Student: A leucine sits beside a proline on one of the target's helices, with acidic side chains on either side. What does a binder make of such a site? The target is a DNA-binding response regulator from Flavobacterium, and the design is an 83-residue minibinder.

Target sequence: MIAVLIVEDEPLIAEDIKQTCLENKIEVAGIAYSLEDAITVLEEKKVDYVLLDIQLGNSNDGLEIGKRLSEEYFIPFSYITSFSDAQIVAQVKLTKPSGYLTKPFRNRDIIIQIELGLDIAARLHKPEMPNLKQINKMVTAELTQREYEMIIELCNGKSNIEIANSLFVSMNTVKTHLKNIFSKLDVKSRTELITKVFS

Starting design: MTEEEIMREFRREQADRAVARFRRRLPGAGADGIIDELEALLEEIVNSDDPSPSRLHHRLRRILRRLDDVAARMARRRRRRRR

Here is the predicted structure of the unmutated complex.
């Protein structure tokens, strides 16, 4: 079942989106009212899609979350926001969302955003994966089989908790392995890792 | 219409949907008082001049959690009765 994270500081709007998802057989991984809450859910729960307001309280923390979703978590997302100007549009595009809605929206539009965004993301993540021998030609310190398995999960868009569950390890073990993988591949982010692996 | 007027109408529609959904899903005296509190609070929020009133939003989150707890208890009771 698809699990959606709702990042929205207005509880009424967040509740309406939640109920719309539930009525359409979409699981809600959580409601996050802040950047910190959103990061906590992304680290602890399976999230397949994010619905994300740009403005959280008095700041545009939604843009930072969008950047991390695109560059660190590899989770597709749509912005759902009332905020619109030329400068914000440019920043929005740089975070590479799968969709964008303005408030007010119709409930149907929420479901369409999730379905289309997931379909787009699935098509973009189908490149041929290099094997362990091919990847080890890119590094001086060879990757283990376990590290390679984790790279496969990363390239398939899995979250840290999904990787932990799939490989039967703790979150701390996943984080430790990620640091080792990043060091061996000389990359600083999941986006850089994906780019280097498919180079 | 101004953007603020558009958003107030949007929130009013959402408020009406929320109350209707809870009354439909949670029939009975156990939830009616909490739903009345929800309806009153949503009226305050929709009519507020502050589009992001943090104090009212904290109260709303608490009421929504209380209603979710009632829904969970009712769901467990229905499952026991069907057995």
């Amino acid at each position: 079942m698809i699990a959606v994270l709702i990042v929205e500081d207005e509880p009424l709007i967040a509740e309406d989106i939640k109920q719309t998802c539930l009525e359409n057989k979409i699981e809600v991984a959580g409601i996050a009212y802040s950047l910190e809450d959103a990061i906590t859910v992304l680290e602890e729960k399976k999230v397949d899609y994010v619905l994300l307001d740009i403005q959280l309280g008095n700041s545009n923390d939604g843009l930072e979350i969008g950047k991390r979703l695109s560059e660190e978590y590899f989770i597709p997302f749509s912005y759902i926001t009332s905020f619109s100007d030329a400068q914000i549009v440019a920043q929005v595009k740089l975070t590479k969302p799968s969709g964008y809605l303005t408030k007010p929206f119709r409930n149907r539009d929420i479901i369409i955003q999730i379905e289309l965004g997931l379909d787009i993301a699935a098509r973009l993540h189908k490149p041929e994966m290099p094997n362990l021998k091919q990847i080890n030609k890119m590094v001086t310190a060879e990757l283990t089989q376990r590290e390679y398995e984790m790279i496969i999960e990363l390239c398939n868009g899995k979250s840290n908790i999904e990787i932990a569950n799939s490989l039967f390890v703790s979150m701390n073990t996943v984080k430790t392995h990620l640091k080792n993988i990043f060091s061996k591949l000389d990359v600083k982010s999941r986006t850089e890792l994906i780019t280097k692996v498919f180079s | 219409m101004t953007e603020e007027e558009i958003m107030r109408e949007f929130r009013r529609e959402q408020a009406d949907r929320a109350v209707a959904r809870f009354r439909r899903r949670l029939p009975g005296a156990g939830a009616d008082g909490i739903i009345d509190e929800l309806e009153a609070l949503l009226e305050e929020i929709v009519n507020s001049d502050d589009p992001s009133p943090s104090r009212l939003h904290h109260r709303l989150r608490r009421i929504l959690r209380r209603l979710d707890d009632v829904a969970a208890r009712m769901a467990r009771r229905r499952r026991r009765r069907r057995r």

Tutor: Every verdict on binding comes from a computed assessment of a predicted structure, and nothing is measured. That leucine is the target's L12, and all three binder helices meet it, through Q14, L42 and L60.

On the binder's first helix, I6, M7 and F10 rest on the target loop running from K103 to F105. Further along, R11 pairs with target E10, R17 with target D16, and R21 with target D16 and E23, while R25 hydrogen-bonds to target Q19. On the third helix, H57 and R61 lie against target P11, L64 meets target E15, and D68 pairs with target K18. Each step makes replacements in the incumbent, the best design so far.

Student: What does A18M do in the binder's first helix?

Tutor: It gives a far poorer predicted binder. The alanine only grazes target L12, and with methionine the binder cannot be placed reliably. Possibly there is too little room here for a long side chain.

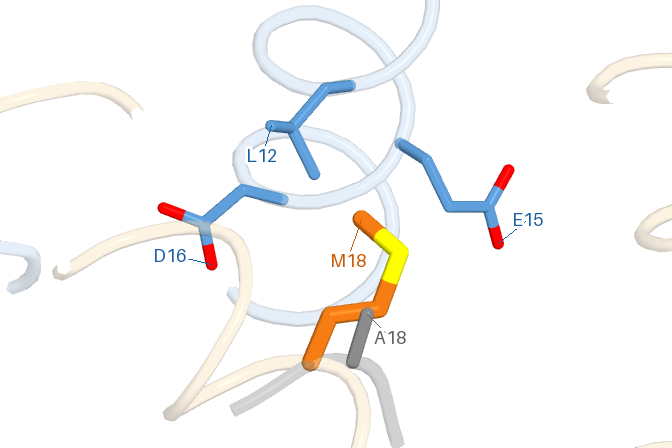
A18M near target L12, E15 and D16, with the old side chain gray, the new one orange and the target's residues blue. Dashes in these pictures mark polar contacts in a single prediction; the text follows the consensus of the predictions, so the two can differ.

Student: And R11K, on the same helix?

Tutor: It comes out ahead in the prediction and becomes the incumbent. Lysine keeps arginine's salt bridge to target E10, and binder R17 gains a hydrogen bond to target N107. That bond may contribute, but the contacts at position 11 itself do not explain the gain.

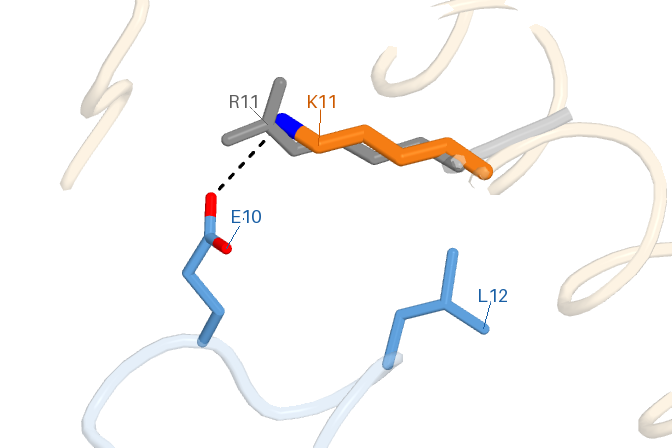
R11K with target E10 and L12.

Student: How does D50N fare, in a binder loop?

Tutor: It is predicted to destabilize the complex severely. The aspartate has no lasting contact with the target, yet its neutral counterpart leaves the binding arrangement uncertain. The contacts offer no explanation.

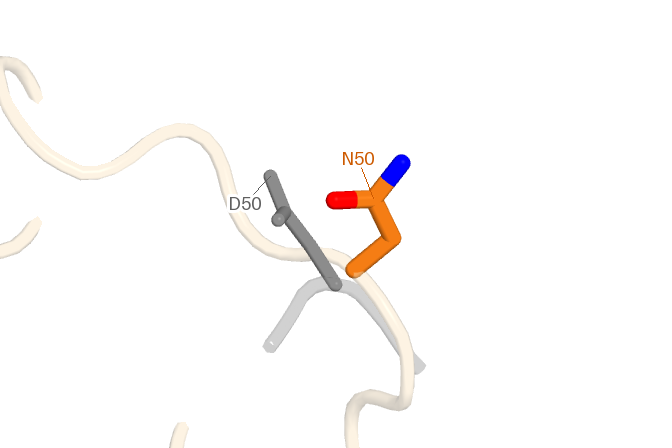
D50N laid onto the incumbent's pose, with no target residue close enough to draw.

Student: What about M7H+F10L+Q14E, all in the first helix?

Tutor: That variant falls far behind in the prediction, with no dependable placement. In the incumbent, M7 and F10 cover the target loop around P104, and Q14 hydrogen-bonds to target D16. Glutamate would put a negative charge beside that aspartate, and leucine offers less surface than phenylalanine, but no single replacement can be blamed.

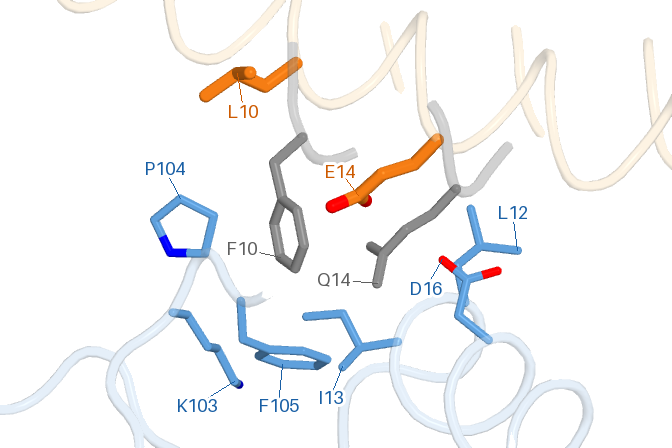
Q14E and F10L among target L12, I13, D16, K103, P104 and F105.

Student: Suppose the combination is F10L+Q14M+H57W.

Tutor: It is predicted to impair binding greatly. Binder L10 keeps target P104 but loses F105. M14 still lies against target L12, I13 and D16, without the hydrogen bond, and binder R17 loses its bond to target N107. On the third helix, W57 reaches target D9 as well as E10 and P11. Thinner coverage of the loop is one plausible cost, though the effects cannot be separated.

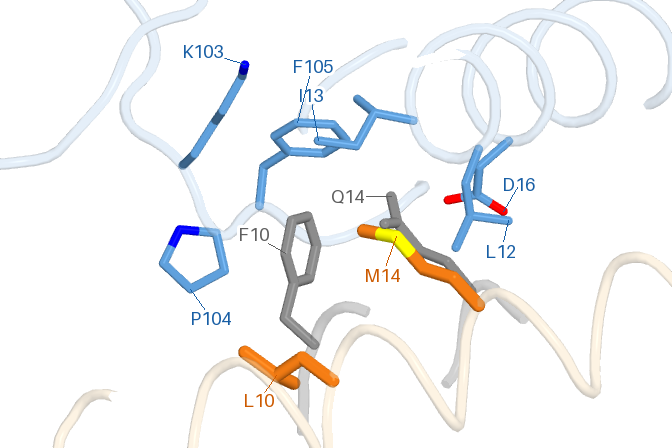
Q14M and F10L with target L12, I13, D16 and the K103 to F105 loop.

Student: R21K keeps a positive charge on the first helix. What happens?

Tutor: It is a much poorer predicted binder. Arginine bridges target D16 and E23, whereas lysine retains E23 and the packing against Q19 but lets go of D16. The bond from binder R17 to target N107 also disappears. Arginine's broad guanidinium group probably spans these acids in a way that lysine's amine cannot.

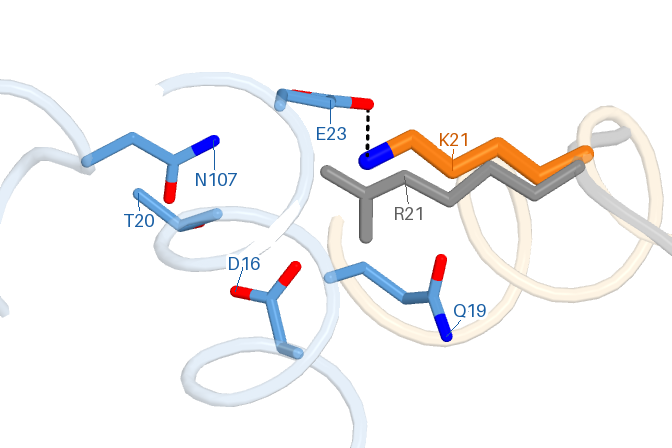
R21K with target D16, Q19, T20, E23 and N107.

Student: What does R61M do in the third helix?

Tutor: It is predicted to destabilize the complex strongly. In this incumbent, R61 rests against target P11 and Y33 and hydrogen-bonds to the backbone of target D9. Methionine's side chain cannot donate that bond, and no convincing complex emerges. The bond may help to seat this particular design, which need not hold in other backgrounds.

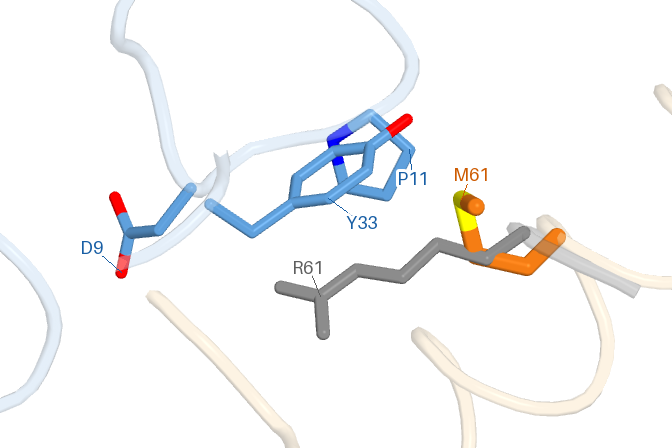
R61M beside target D9, P11 and Y33.

Student: And F10R+Q14A?

Tutor: The pair comes out far behind in the prediction, with the binder's position unresolved. F10 covers target P104 and F105, and Q14 fills the space by target L12, I13 and D16. A charge at the first position and a mere methyl group at the second plausibly strip away packing, in unknown proportions.

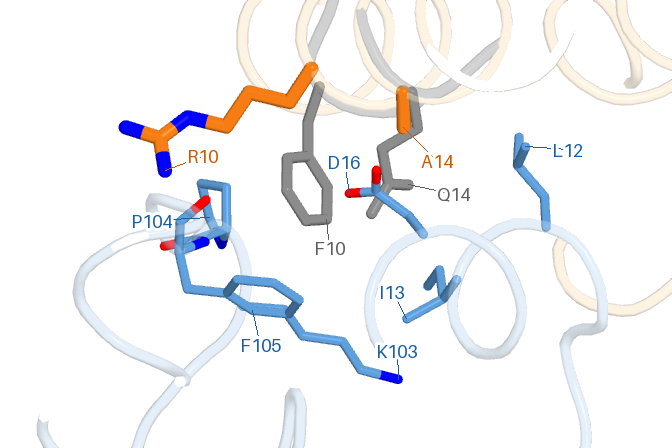
Q14A and F10R laid onto the incumbent's pose, near target L12, I13, D16, P104 and F105.

Student: How about I6W+M7L, near the binder's amino terminus?

Tutor: This is a far poorer predicted binder, again lacking a trustworthy pose. Both original residues touch target P104, and M7 also touches target K103. The replacements remain hydrophobic, so shape may be the difficulty, whether from the bulky indole or the branched leucine.

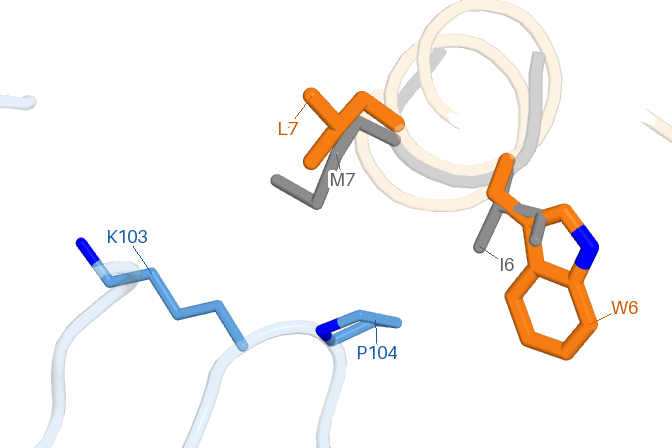
I6W and M7L laid onto the incumbent's pose, beside target K103 and P104.

Student: What comes of Q14Y+L60M+D68Q?

Tutor: It is predicted to impair binding severely, and the binder finds no clear seat. Q14 and L60 both adjoin target L12 in the incumbent, while D68 pairs with target K18. Tyrosine might crowd the site, methionine might fit it differently, and glutamine lacks the charge for a salt bridge. Any of these could contribute.

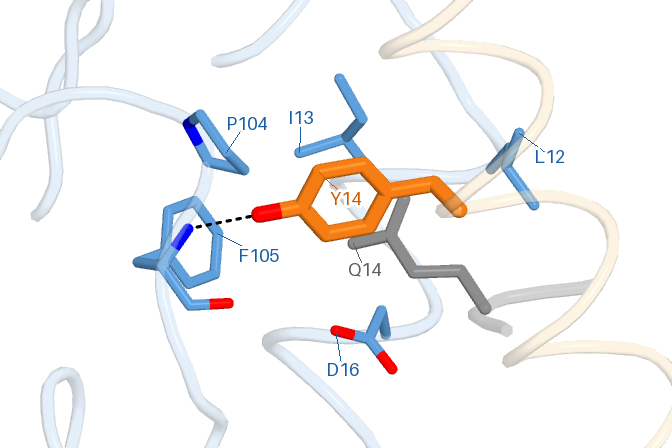
Q14Y with target L12, I13, D16, P104 and F105.

Student: Q14L+L42I+R61M alters each of the helices. How does it compare?

Tutor: It comes out behind in the prediction, so the incumbent still carries only R11K. L14 touches target I13 and D16, but neither it nor I42 maintains the earlier contact with target L12. M61 keeps target P11 and Y33 without the bond to D9. Uncovering that leucine may be part of the cost, although nothing here isolates it.

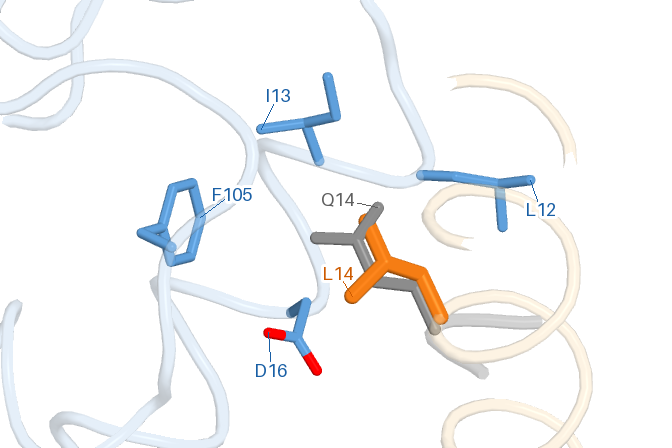
Q14L with target L12, I13, D16 and F105.

Student: What about H57Q+L64F, both on the third helix?

Tutor: This is a better predicted binder, and both replacements pass into the incumbent. Where L64 meets only target E15, F64 also reaches P11 and L12. Q57 stays on target P11 and gives up histidine's contact with E10. A broader ring covering the nonpolar proline and leucine is an appealing explanation, but the credit belongs to the pair.

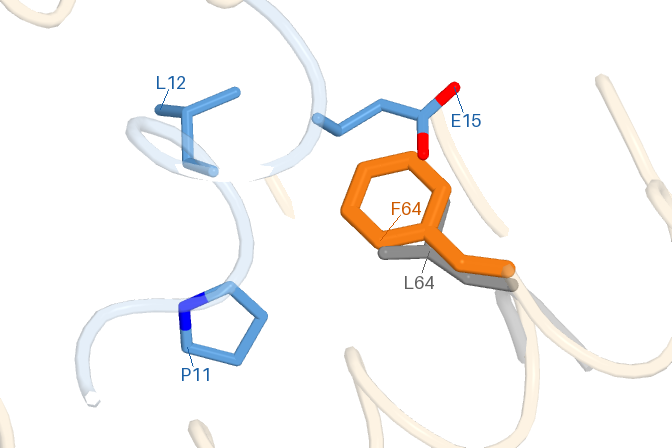
L64F against target P11, L12 and E15.

Student: What does F10W+R61M do to that design?

Tutor: Predicted binding is about level, and the incumbent stays. W10 keeps phenylalanine's contacts with target K103, P104 and F105, adds target I13, and hydrogen-bonds to the F105 backbone. M61 retains target P11 and Y33 but loses the bond to D9. Tryptophan may offset a cost of methionine, or R61 may matter less beside the altered third helix.

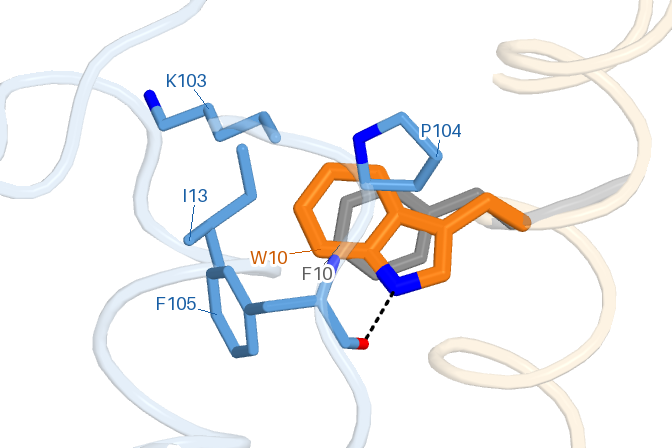
F10W with target I13, K103, P104 and F105.

Student: And the step with E13R+Q14L+S52A?

Tutor: It is predicted to stabilize the complex, and all three are carried forward. L14 lies against target L12, I13 and D16, so glutamine's hydrogen bond is dispensable here. Unlike the earlier variant containing Q14L, this one keeps binder L42 and the packing around target L12.

Binder R13 brushes target P104 and F105, where glutamate has no steady contact. In the binder loop, A52 loses serine's faint touch on target E10, and binder D50 now sits near that like charge. Leucine plausibly suits the hydrophobic patch, but its share of the gain is unknown.

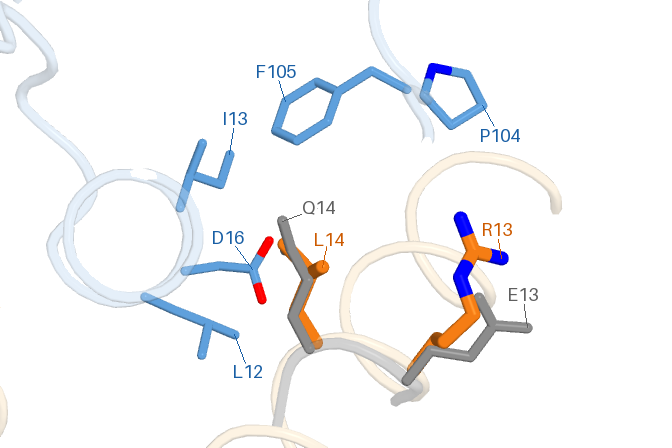
Q14L and E13R with target L12, I13, D16, P104 and F105.

Student: How does R21A+R61M+R79A turn out?

Tutor: It is a poorer predicted binder. In the incumbent, R21 bridges target D16 and E23, hydrogen-bonds to T20 and leans on Q19, whereas alanine merely skims Q19. M61 preserves the packing on target P11 and Y33, and position 79 has no regular partner either way. Losing the R21 network seems the likeliest cause, even with binder D50 no longer close to target E10.

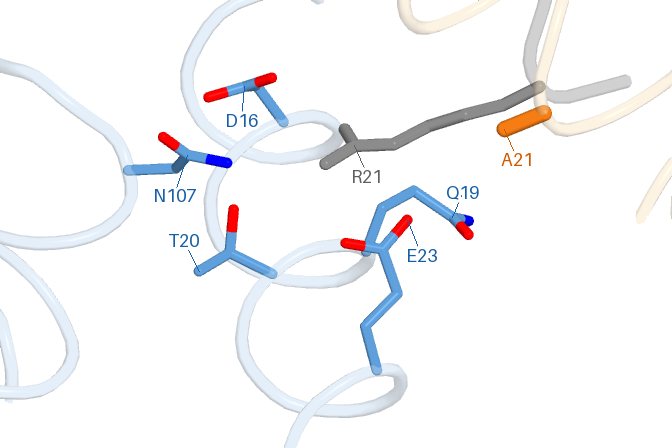
R21A with target D16, Q19, T20, E23 and N107.

Student: What of L56F+H58R, in the third helix?

Tutor: It is predicted to impair binding. Neither position engages the target consistently, before or after. Binder R61 regains its bond to the target D9 backbone, and binder D50 no longer approaches target E10. Both changes look favorable, so the contacts leave this result unexplained.

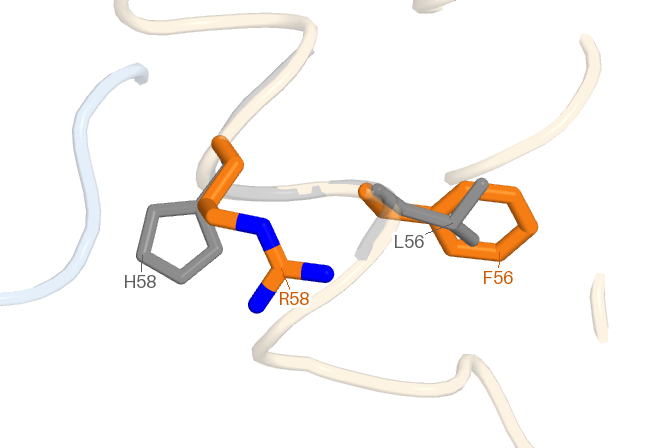
L56F and H58R, with no target residue near enough to be shown.

Student: K11R restores the starting residue. What follows?

Tutor: Predicted binding is essentially unchanged, and the incumbent keeps lysine. Either side chain forms the salt bridge to target E10, and with arginine, binder D50 is no longer near that glutamate. Lysine's earlier advantage apparently depends on the surrounding sequence.

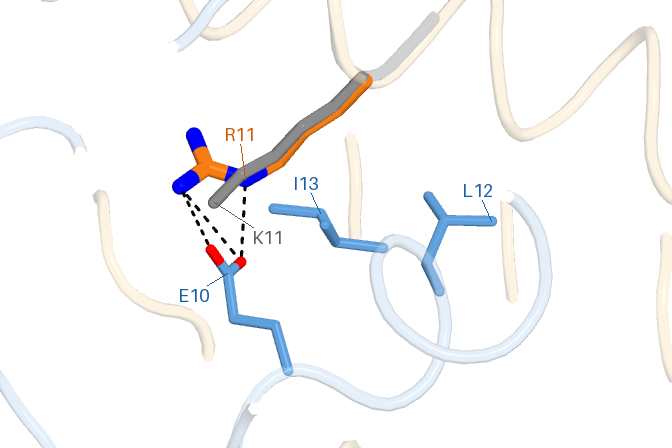
K11R with target E10, L12 and I13.

Student: Which design is best overall?

Tutor: The one carrying R11K+E13R+Q14L+S52A+H57Q+L64F. It is a far better predicted binder than the starting design, and its interface is modelled with confidence.

Final design: MTEEEIMREFKRRLADRAVARFRRRLPGAGADGIIDELEALLEEIVNSDDPAPSRLQHRLRRIFRRLDDVAARMARRRRRRRR

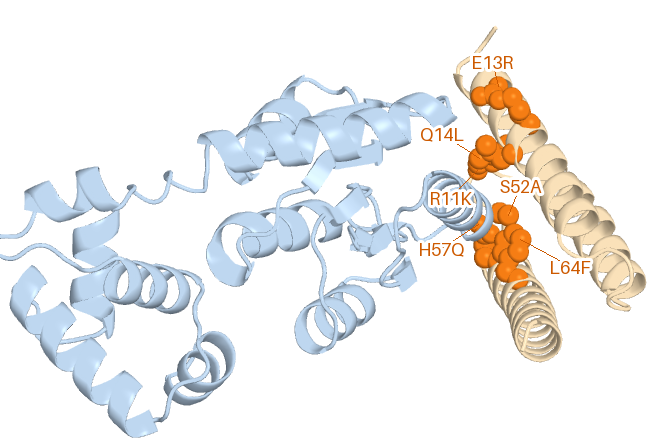
The final complex, with the target pale blue, the binder pale orange and the side chains that differ from the start as orange spheres.

Student: So what does this target want from a binder?

Tutor: The predictions favor a hydrophobic center with charged partners around it. Binder L14, L42, L60 and F64 cover the patch formed by target P11, L12 and I13, with Q57 and R61 also resting on the proline. The target loop around P104 appears to suit an aromatic residue at binder position 10, supported by I6. Phenylalanine serves there, and tryptophan holds level in combination with R61M.

For the target's acids, the predictions favor lysine or arginine at binder position 11 opposite E10, and specifically arginine at 21, spanning D16 and E23. Binder R17, R25 and D68 add polar contacts to target D16, Q19 and K18 respectively, though none is varied alone.

They disfavor methionine at binder position 18, lysine at 21 and asparagine at 50, and no variant with methionine at 61 comes out ahead. Combinations that remove the aromatic ring at 10, reshape positions 6 and 7, or uncover target L12 also fall behind. Even positions with no steady target contact call for care, since replacing them can lower predicted binding too.